Client: Which surface does this antibody Fv cover on its target, a RidA family protein from the Terrabacteria group?

Target: MPLEDKATRLRIMREIAKYDMDTSLMNCSVINGVVYIDGRVSPMRSAGAPTDLRRVFENLEDTFRGMRDIQDVVIAVAYDTS

Starting Fv: VH: QVQLQESGPGLVKPSETLSLTCTVSGGSISNGDYSWGWIRQPPGKGLEWIGSIRDSGVTNYNPSLKSRVTISVDTSKNQFSLKMNSMTAADTAVYYCARSNIRRRRSDGYGSAIPFEYWGQGTLVTVSS VL: QSALTQPPSVSGAPGQRVAISCTGSSAFNFNLLKAHWYQQLPRTAPKLLIYGNDKRPSGVPDRFSGSQSGTSASLVITGLQPEDEADYFCQSHDLSLKGRVFGTGTKVTVL

Modelled complex:
């Protein structure tokens, strides 16, 4: 049970890491197949970094909900602007 | 067109285990787009989420009930079930099964707490000696 | 006890506007967590009425609307009809308890 949640969390974090954004104040946990993402996410200033972080997390949520080991997704992230 | 129907005993003695089954028709539990839930309502009171399950068997339980609740799925019978141990008078309630769509598109606007879109009619369970 | 508090009852005459609040502790932010609303007619199962704060499923009249202001979500019924007499529940997620929660419920009475 905890090993399955740990593997799911790693898979979630790999998907998030595909985007160039500052997640140093973001929290991610998986509890019984429910993904919890909260904290803060900030844009990066580098070329090619996404500027609409809300849309990034909307796309990520759709991806996560397509995973068969996920029971639910709860995203309560504050997005910094710039 | 999906329909959900609860079945099981209407009377349970204190300290015994409640066992309920929800039979799904007009749709398939094997469809991985859905989550299947149990919710209860004491007479004249509010709704309490008990837990949910996917076709894979992955469960999520209300933390206040988790120690005595087991939810299971039988895809071959198109059913999912609730077992709740150590019943007391406080557990007297109407018990509902329900379905949530966990595959949301961005335009659907469901947000973080997926709603229960289809409900069974409910079954009253009384805990009495 | 629910972390989402609603008034126990509200009332209005036919044609009037009534509003139902759903208020969480400071741990709730409905811009982020979204609220859903259910209508429960007497002796029936709940029915999804509003989802994602303000969206109506097919078949729900446009006199039902929802909104949010951060820590509170609101369901509004305009043009109140006798058939709107029911119990109304909000639902969201409690990040502290890591679970789904329903509001305490509101009985709407049509005078």
């Amino acid at each position: 049970m905890p090993l399955e949640d740990k593997a799911t969390r790693l898979r979630i974090m790999r998907e998030i890491a595909k985007y160039d954004m500052d997640t140093s104040l973001m929290n991610c946990s998986v509890i019984n197949g429910v993904v919890y993402i909260d904290g803060r996410v900030s844009p990066m200033r580098s070329a090619g970094a996404p500027t609409d972080l809300r849309r990034v997390f909307e796309n990520l949520e759709d991806t996560f909900r397509g995973m068969r080991d996920i029971q639910d997704v709860v995203i309560a992230v504050a997005y910094d602007t710039s | 067109q999906v329909q959900l129907q609860e079945s099981g005993p209407g009377l349970v003695k204190p300290s015994e285990t409640l066992s309920l089954t929800c039979t799904v028709s007009g749709g398939s539990i094997s469809n991985g787009d859905y989550s299947w839930g149990w919710i209860r309502q004491p007479p004249g009171k509010g709704l309490e989420w008990i837990g949910s399950i996917r076709d894979s068997g992955v469960t999520n339980y209300n933390p206040s009930l988790k120690s005595r609740v087991t939810i299971s799925v039988d895809t071959s019978k198109n059913q999912f079930s609730l077992k709740m141990n150590s019943m007391t008078a406080a557990d007297t309630a109407v018990y509902y099964c329900a379905r949530s769509n966990i595959r949301r598109r961005r335009s659907d606007g469901y947000g973080s707490a997926i709603p229960f879109e289809y409900w069974g009619q409910g079954t009253l369970v009384t805990v009495s000696s | 006890q629910s972390a989402l508090t609603q008034p126990p009852s509200v009332s209005g005459a036919p044609g009037q506007r009534v509003a139902i609040s759903c208020t969480g502790s400071s741990a709730f932010n409905f811009n982020l967590l979204k609220a859903h609303w259910y209508q429960q007619l007497p002796r029936t199962a709940p029915k999804l009425l509003i989802y994602g704060n303000d969206k109506r499923p097919s078949g729900v009249p446009d006199r039902f609307s929802g909104s949010q202001s951060g820590t509170s979500a609101s369901l509004v019924i305009t043009g109140l009809q006798p058939e709107d007499e029911a119990d109304y529940f909000c639902q969201s997620h409690d990040l502290s308890l890591k679970g789904r929660v329903f509001g305490t419920g509101t009985k709407v009475t049509v005078l």

Consultant: It covers a charged helix and the neighbouring strands and loops. Every structure and binding effect here is predicted by computation, not measured. Binder residues carry H: or L: for the heavy or light chain, target residues have no prefix, and numbering is sequential along each chain.

Client: In CDR-H3, H:Gly111 grazes Glu61 and Arg65, and H:Ile114 grazes Arg65 and Asp72. Does H:G111P/H:I114R make a weaker binder?

Consultant: No, it is predicted to be much stronger, and becomes the incumbent, the design we build on. H:Arg114 forms a salt bridge with Glu61 and lies against Arg65 despite their like charges. H:Pro111 makes no lasting contact but may stiffen the loop. Either swap could be responsible.

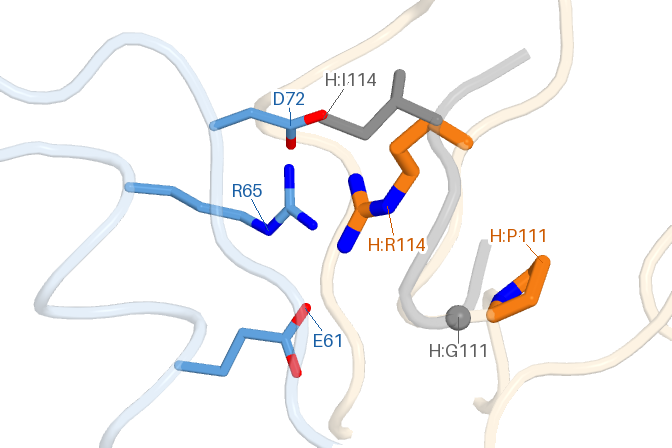
H:G111P/H:I114R near Glu61, Arg65 and Asp72, with old side chains gray, new ones orange and target residues blue. Each close-up shows one of several predicted models, with close polar atoms joined by dashes; the text follows the consensus of the predictions, so the two can differ.

Client: H:Ser107 hydrogen-bonds to Asp62, and H:Arg114 pairs with Glu61. H:S107G/H:R114N: good idea or bad?

Consultant: Bad; predicted binding drops sharply. Glycine lets go of Asp62, and asparagine only brushes Arg65 and Asp72. Losing both links probably loosens the loop's hold on the helix.

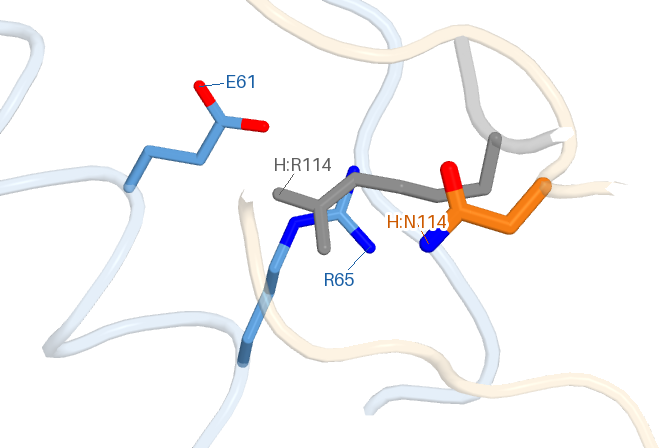
H:R114N beside Glu61 and Arg65.

Client: H:Ser112 hydrogen-bonds to Glu61, Arg65 and the Ile75 backbone. Does H:S112D leave binding unchanged?

Consultant: No, computed binding falls steeply. The mutant cannot be placed reliably, so its contacts are unknown. Aspartate likely repels Glu61, and it cannot donate hydrogen bonds as serine's hydroxyl does.

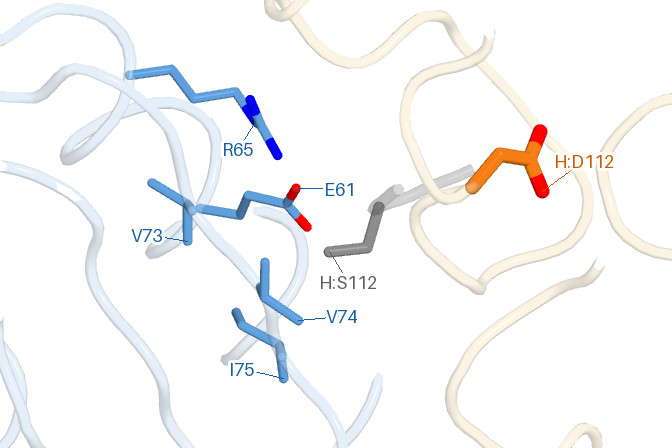
H:S112D among Glu61, Arg65 and Ile75.

Client: Besides that serine's hydrogen bonds, L:Leu32 touches Ala76 and Val77. Would H:S112M/L:L32I weaken binding?

Consultant: Yes, greatly, in the prediction, and no dependable arrangement emerges. Methionine is probably too bulky for the serine's polar niche, though the light-chain swap may contribute.

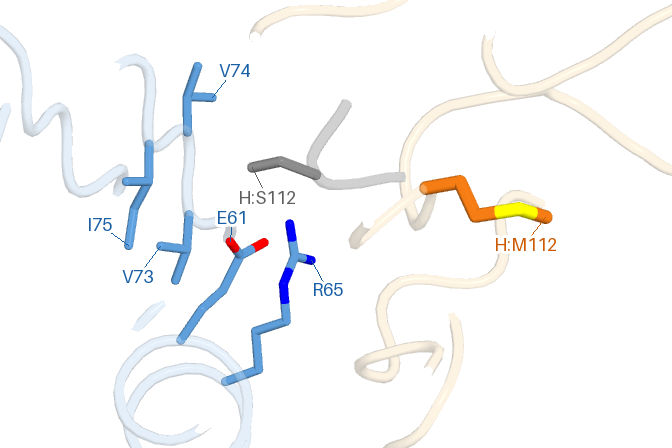
H:S112M laid onto the incumbent's pose, near Glu61, Arg65 and Ile75.

Client: H:Ser35 in CDR-H1 hydrogen-bonds to Gln71, and H:Arg106 in CDR-H3 forms salt bridges with Glu58 and Glu61. Is H:S35A/H:R106M a good move or a bad one?

Consultant: A bad one; expected binding is far weaker, and the pose is uncertain. Alanine lacks the hydroxyl and methionine the charge, so either loss could matter.

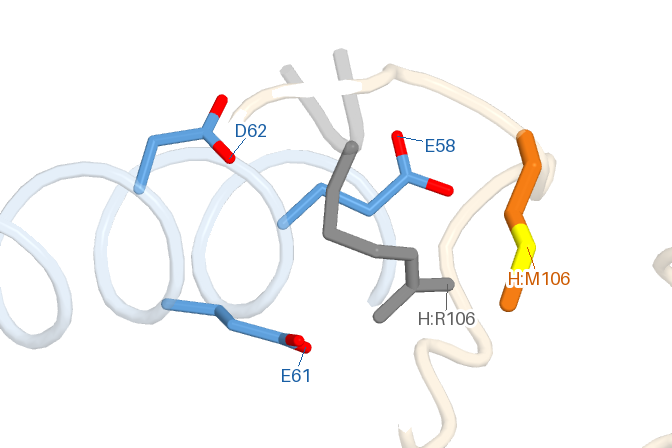
H:R106M laid onto the incumbent's pose, near Glu58, Glu61 and Asp62.

Client: L:Leu33 in CDR-L1 and L:Leu95 in CDR-L3 both rest on Ala76. Does binding stay put with L:L33F/L:L95G?

Consultant: No, modelled binding goes far down. Phenylalanine reaches Val74 as well as Ala76, but glycine loses contact, and the H:Arg106 bridge to Glu58 disappears. Reshaping this hydrophobic patch may shift the whole Fv.

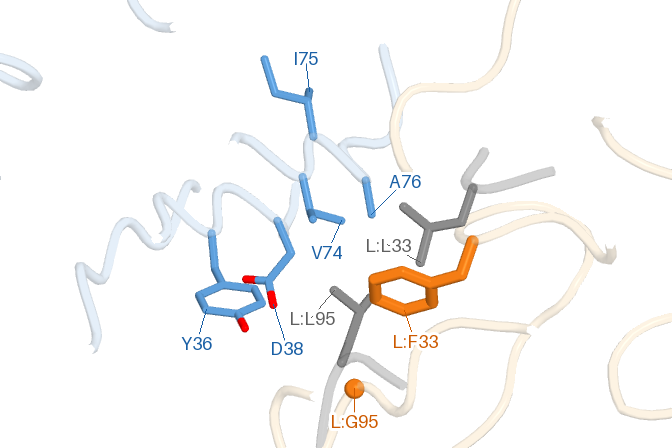
L:L33F/L:L95G near Tyr36, Val74 and Ala76.

Client: H:Arg103 lies against Arg65 and Gly66, while L:Lys98 lies along Ile31 and Tyr36, its backbone bonding to the latter. Is H:R103K/L:K98V a weaker binder?

Consultant: Yes, it is predicted to be weaker. H:Lys103 just skims Arg65, and L:Val98 has no stable contact. Both sites may need the reach of the longer side chains.

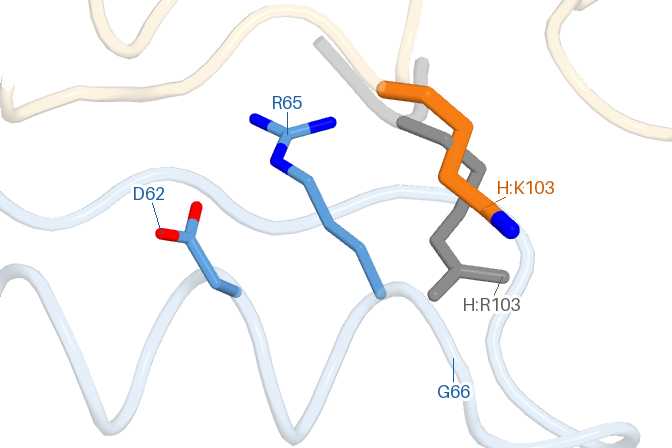
H:R103K beside Asp62, Arg65 and Gly66.

Client: H:Thr59 in CDR-H2 hardly meets Asn32 and Gln71. H:T59S: good or bad for binding?

Consultant: Good; predicted affinity rises, and this mutant is the new incumbent. Serine, a methyl group smaller, touches the same residues just as faintly, so the contacts don't explain the gain.

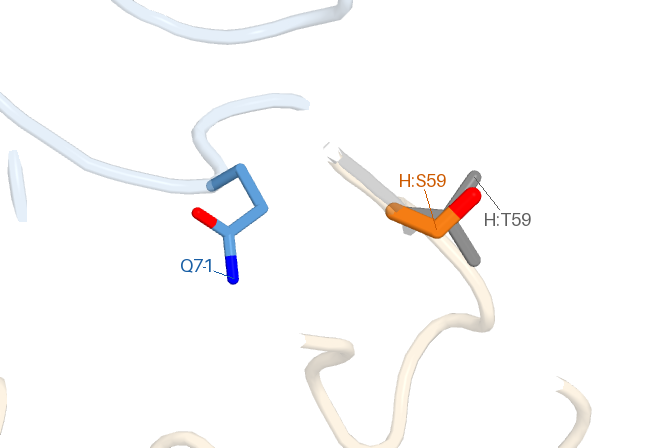
H:T59S beside Gln71.

Client: H:Arg54 bonds to the Arg65 and Ile70 backbones, and H:Arg114 now simply leans on Arg65. Does H:R54W/H:R114W cost affinity?

Consultant: Yes, computed affinity falls. H:Trp54 settles against Val34, Gln71 and Asp72 and bonds to the Gln71 backbone, but H:Trp114 disengages and H:Ser35 loses its Gln71 bond. The new packing apparently fails to repay those losses.

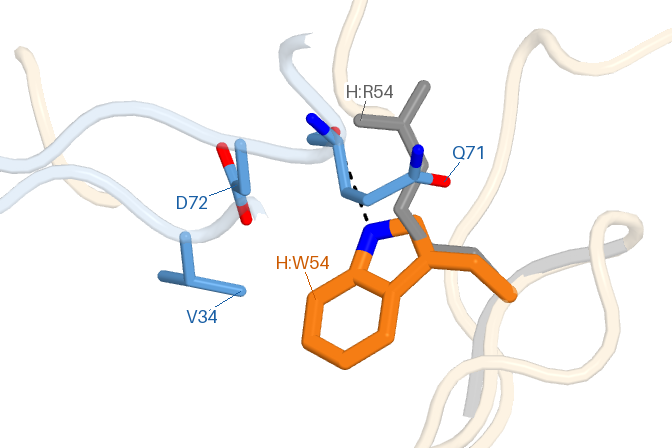
H:R54W near Val34, Gln71 and Asp72, with the incumbent laid onto the new pose.

Client: H:Ile53 grazes Gln71, and L:Leu32 sits on Ala76. Good idea or bad, H:I53V/L:L32R?

Consultant: Bad; modelled binding drops. Valine still grazes Gln71, while arginine spreads across Ala76, Val77 and Ala78. A charge may suit that nonpolar stretch poorly, or the smaller valine may support CDR-H2 less well.

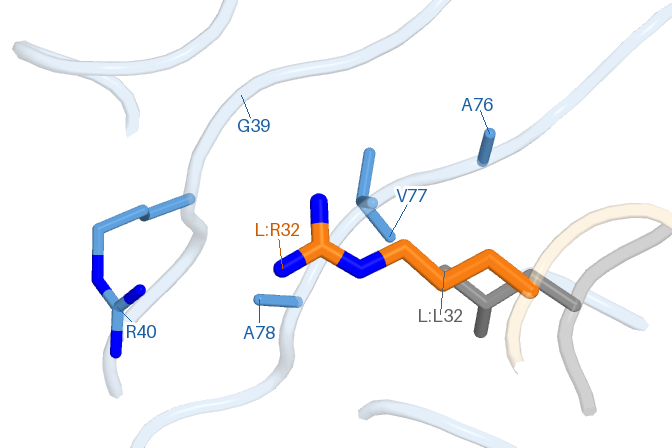
L:L32R near Arg40, Ala76, Val77 and Ala78.

Client: H:Ile102 in CDR-H3 nestles against Arg65 and Asp72. Does H:I102Q leave binding unchanged?

Consultant: Yes, about the same by prediction, so the incumbent stays. Glutamine hydrogen-bonds to both residues, while H:Arg54 loses its bond to Arg65. It looks like an even trade.

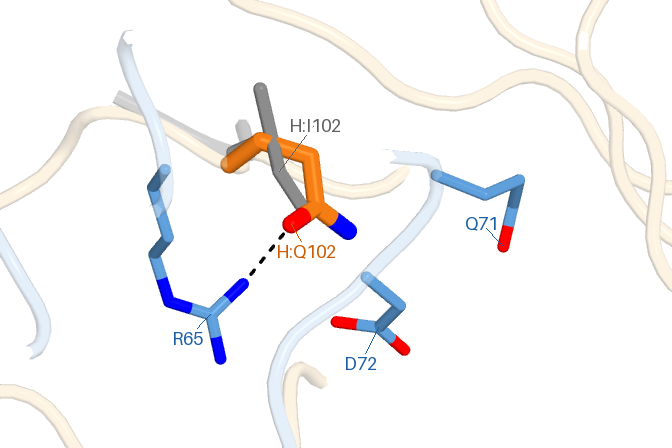
H:I102Q beside Arg65, Gln71 and Asp72.

Client: H:Ser35 bonds to Gln71, and L:Lys98 rests on Ile31 and Tyr36. Might H:S35N/L:K98R bind more weakly?

Consultant: Not weaker, just roughly equivalent in the model, and it isn't kept. Asparagine bonds to Gln71's side chain and backbone; arginine keeps the packing and adds a bond to Ser29. H:Ser107 loses its Asp62 bonds, perhaps cancelling the gains.

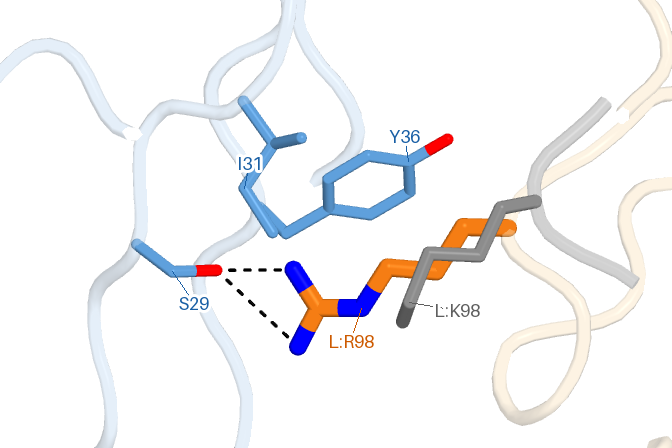
L:K98R beside Ser29, Ile31 and Tyr36.

Client: In the incumbent, H:Ser107 bonds to Asp62 and L:His93 touches Val74. Is H:S107V/L:H93I a good idea or a bad one?

Consultant: Good; expected affinity rises, and it takes over as incumbent. H:Val107 fits against Arg55, Glu58 and Asn59, its backbone bonding to Arg55 and Asp62, while L:Ile93 stays on Val74. Wider helix coverage, a more hydrophobic partner for Val74, or both could explain it.

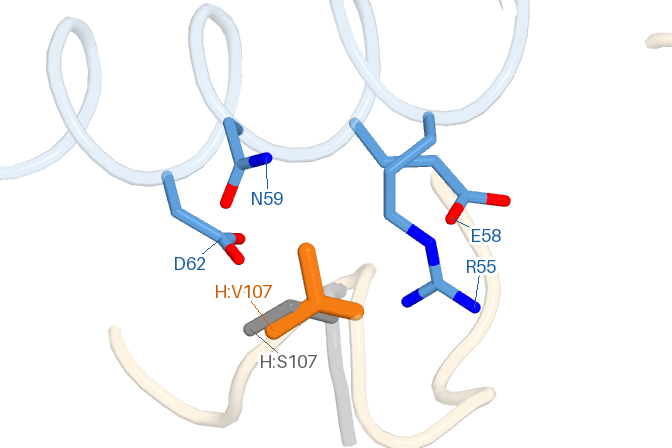
H:S107V among Arg55, Glu58, Asn59 and Asp62.

Client: H:Arg114 lies against the similarly charged Arg65, and L:Gly99 skims Tyr36. Is binding the same with H:R114L/L:G99K?

Consultant: No, it is predicted to fall a long way. Leucine meets Asp72, lysine finds no steady partner, and H:Arg106 loses its packing against Glu58. The arginine may help position CDR-H3, or CDR-L3 may need glycine's flexibility.

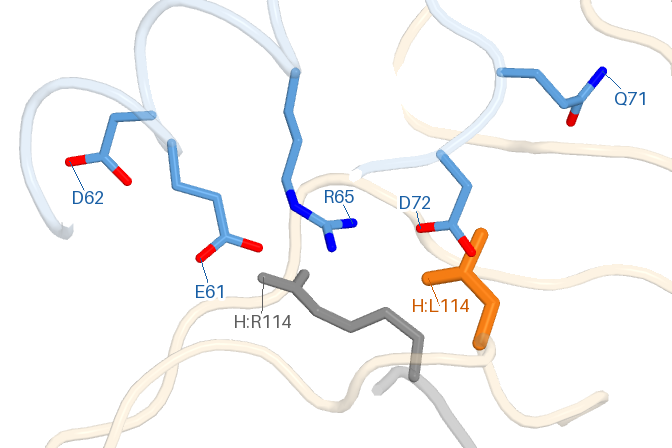
H:R114L near Glu61, Arg65 and Asp72.

Client: H:Arg104 scarcely reaches Asp62, and L:Arg100 forms a salt bridge with Asp72. Does H:R104T/L:R100W weaken the binder?

Consultant: Yes, computed binding weakens. Threonine makes no firm contact, tryptophan only brushes Asp72, and H:Arg106 loses its Glu58 bridge. Removing positive charges near acidic residues is a plausible cause.

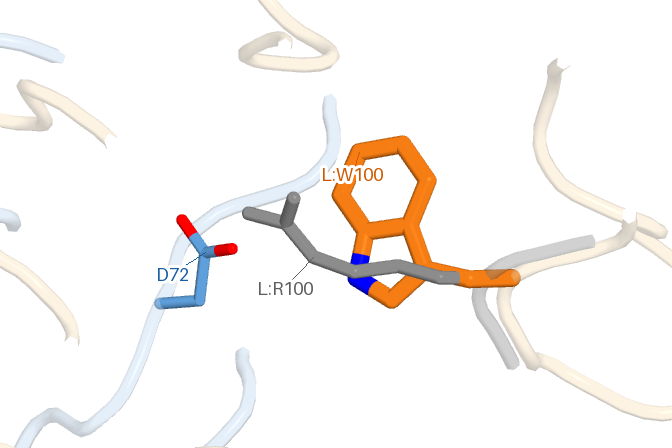
L:R100W beside Asp72.

Client: H:Arg106 pairs with Glu58 and Glu61, and its backbone bonds to Asp62. H:R106F alone: good or bad?

Consultant: Bad; predicted binding plunges. Phenylalanine holds no contact, and neighbouring H:Val107 loses its Arg55 bond and Glu58 packing. This lone swap suggests that the acidic patch needs a long, positive side chain.

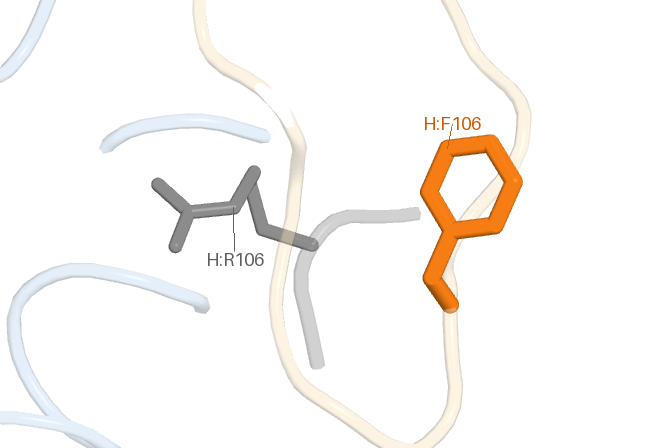
H:R106F, with the incumbent laid onto the new pose.

Client: With H:Arg104 grazing Asp62 and H:Arg114 against Arg65, does H:R104F/H:R114S leave binding as it is?

Consultant: No, modelled binding is far lower. Serine hydrogen-bonds to Arg65 and, through its backbone, Asp72, but phenylalanine finds no partner. H:Asn60 and H:Ile102 lose packing on Gln71 and Asp72 respectively, so the new bonds may come with a poorer overall fit.

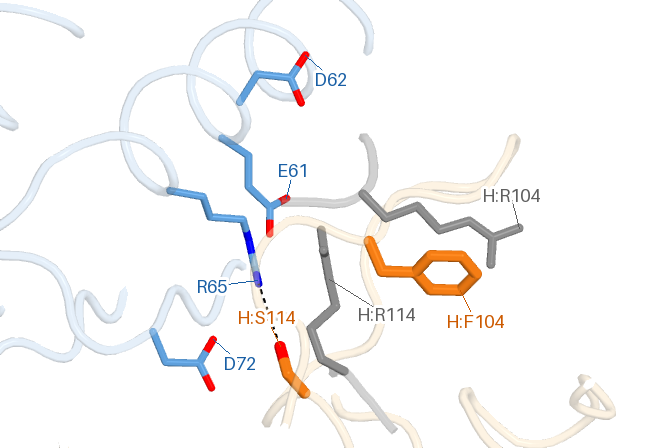
H:R104F/H:R114S near Glu61, Asp62, Arg65 and Asp72.

Client: Which design comes out ahead?

Consultant: The one carrying H:T59S/H:S107V/H:G111P/H:I114R/L:H93I. It is predicted to bind far better than the start, with a confidently modelled interface.

Final Fv: VH: QVQLQESGPGLVKPSETLSLTCTVSGGSISNGDYSWGWIRQPPGKGLEWIGSIRDSGVSNYNPSLKSRVTISVDTSKNQFSLKMNSMTAADTAVYYCARSNIRRRRVDGYPSARPFEYWGQGTLVTVSS VL: QSALTQPPSVSGAPGQRVAISCTGSSAFNFNLLKAHWYQQLPRTAPKLLIYGNDKRPSGVPDRFSGSQSGTSASLVITGLQPEDEADYFCQSIDLSLKGRVFGTGTKVTVL

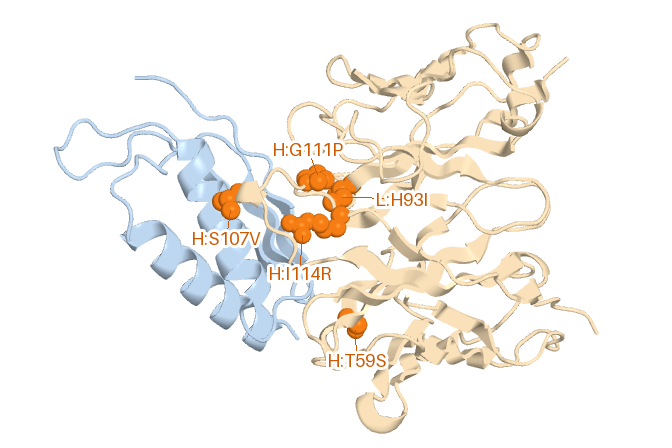
The whole final complex, with the target pale blue, the binder pale orange and side chains that differ from the start as orange spheres.

Client: So what does this target want from a binder?

Consultant: On the helix, the predictions favor H:Arg106 against Glu58 and Glu61, and a small hydroxyl side chain, H:Ser112, between Glu61 and the Ile75 backbone. Single swaps support both. They also favor H:Arg114 despite nearby Arg65: every mutant replacing it fares worse, though each carries another swap. H:Pro111 and H:Val107 belong to successful pairs, while H:102 accepts isoleucine or glutamine.

Along the strands and loops, they favor hydrogen bonding to Gln71 from H:35, arginine at L:100 for Asp72, and a long side chain at L:98 over Ile31 and Tyr36. Aliphatic residues at L:32, L:33, L:93 and L:95 cover Val74 and Ala76. Those preferences rest on paired swaps, whereas the benefit of H:Ser59 is isolated but unexplained.

The predictions argue against acid or bulk at H:112, against stripping arginines that face acidic residues, and against trading established contacts for new ones, since added packing or hydrogen bonds often come with losses elsewhere.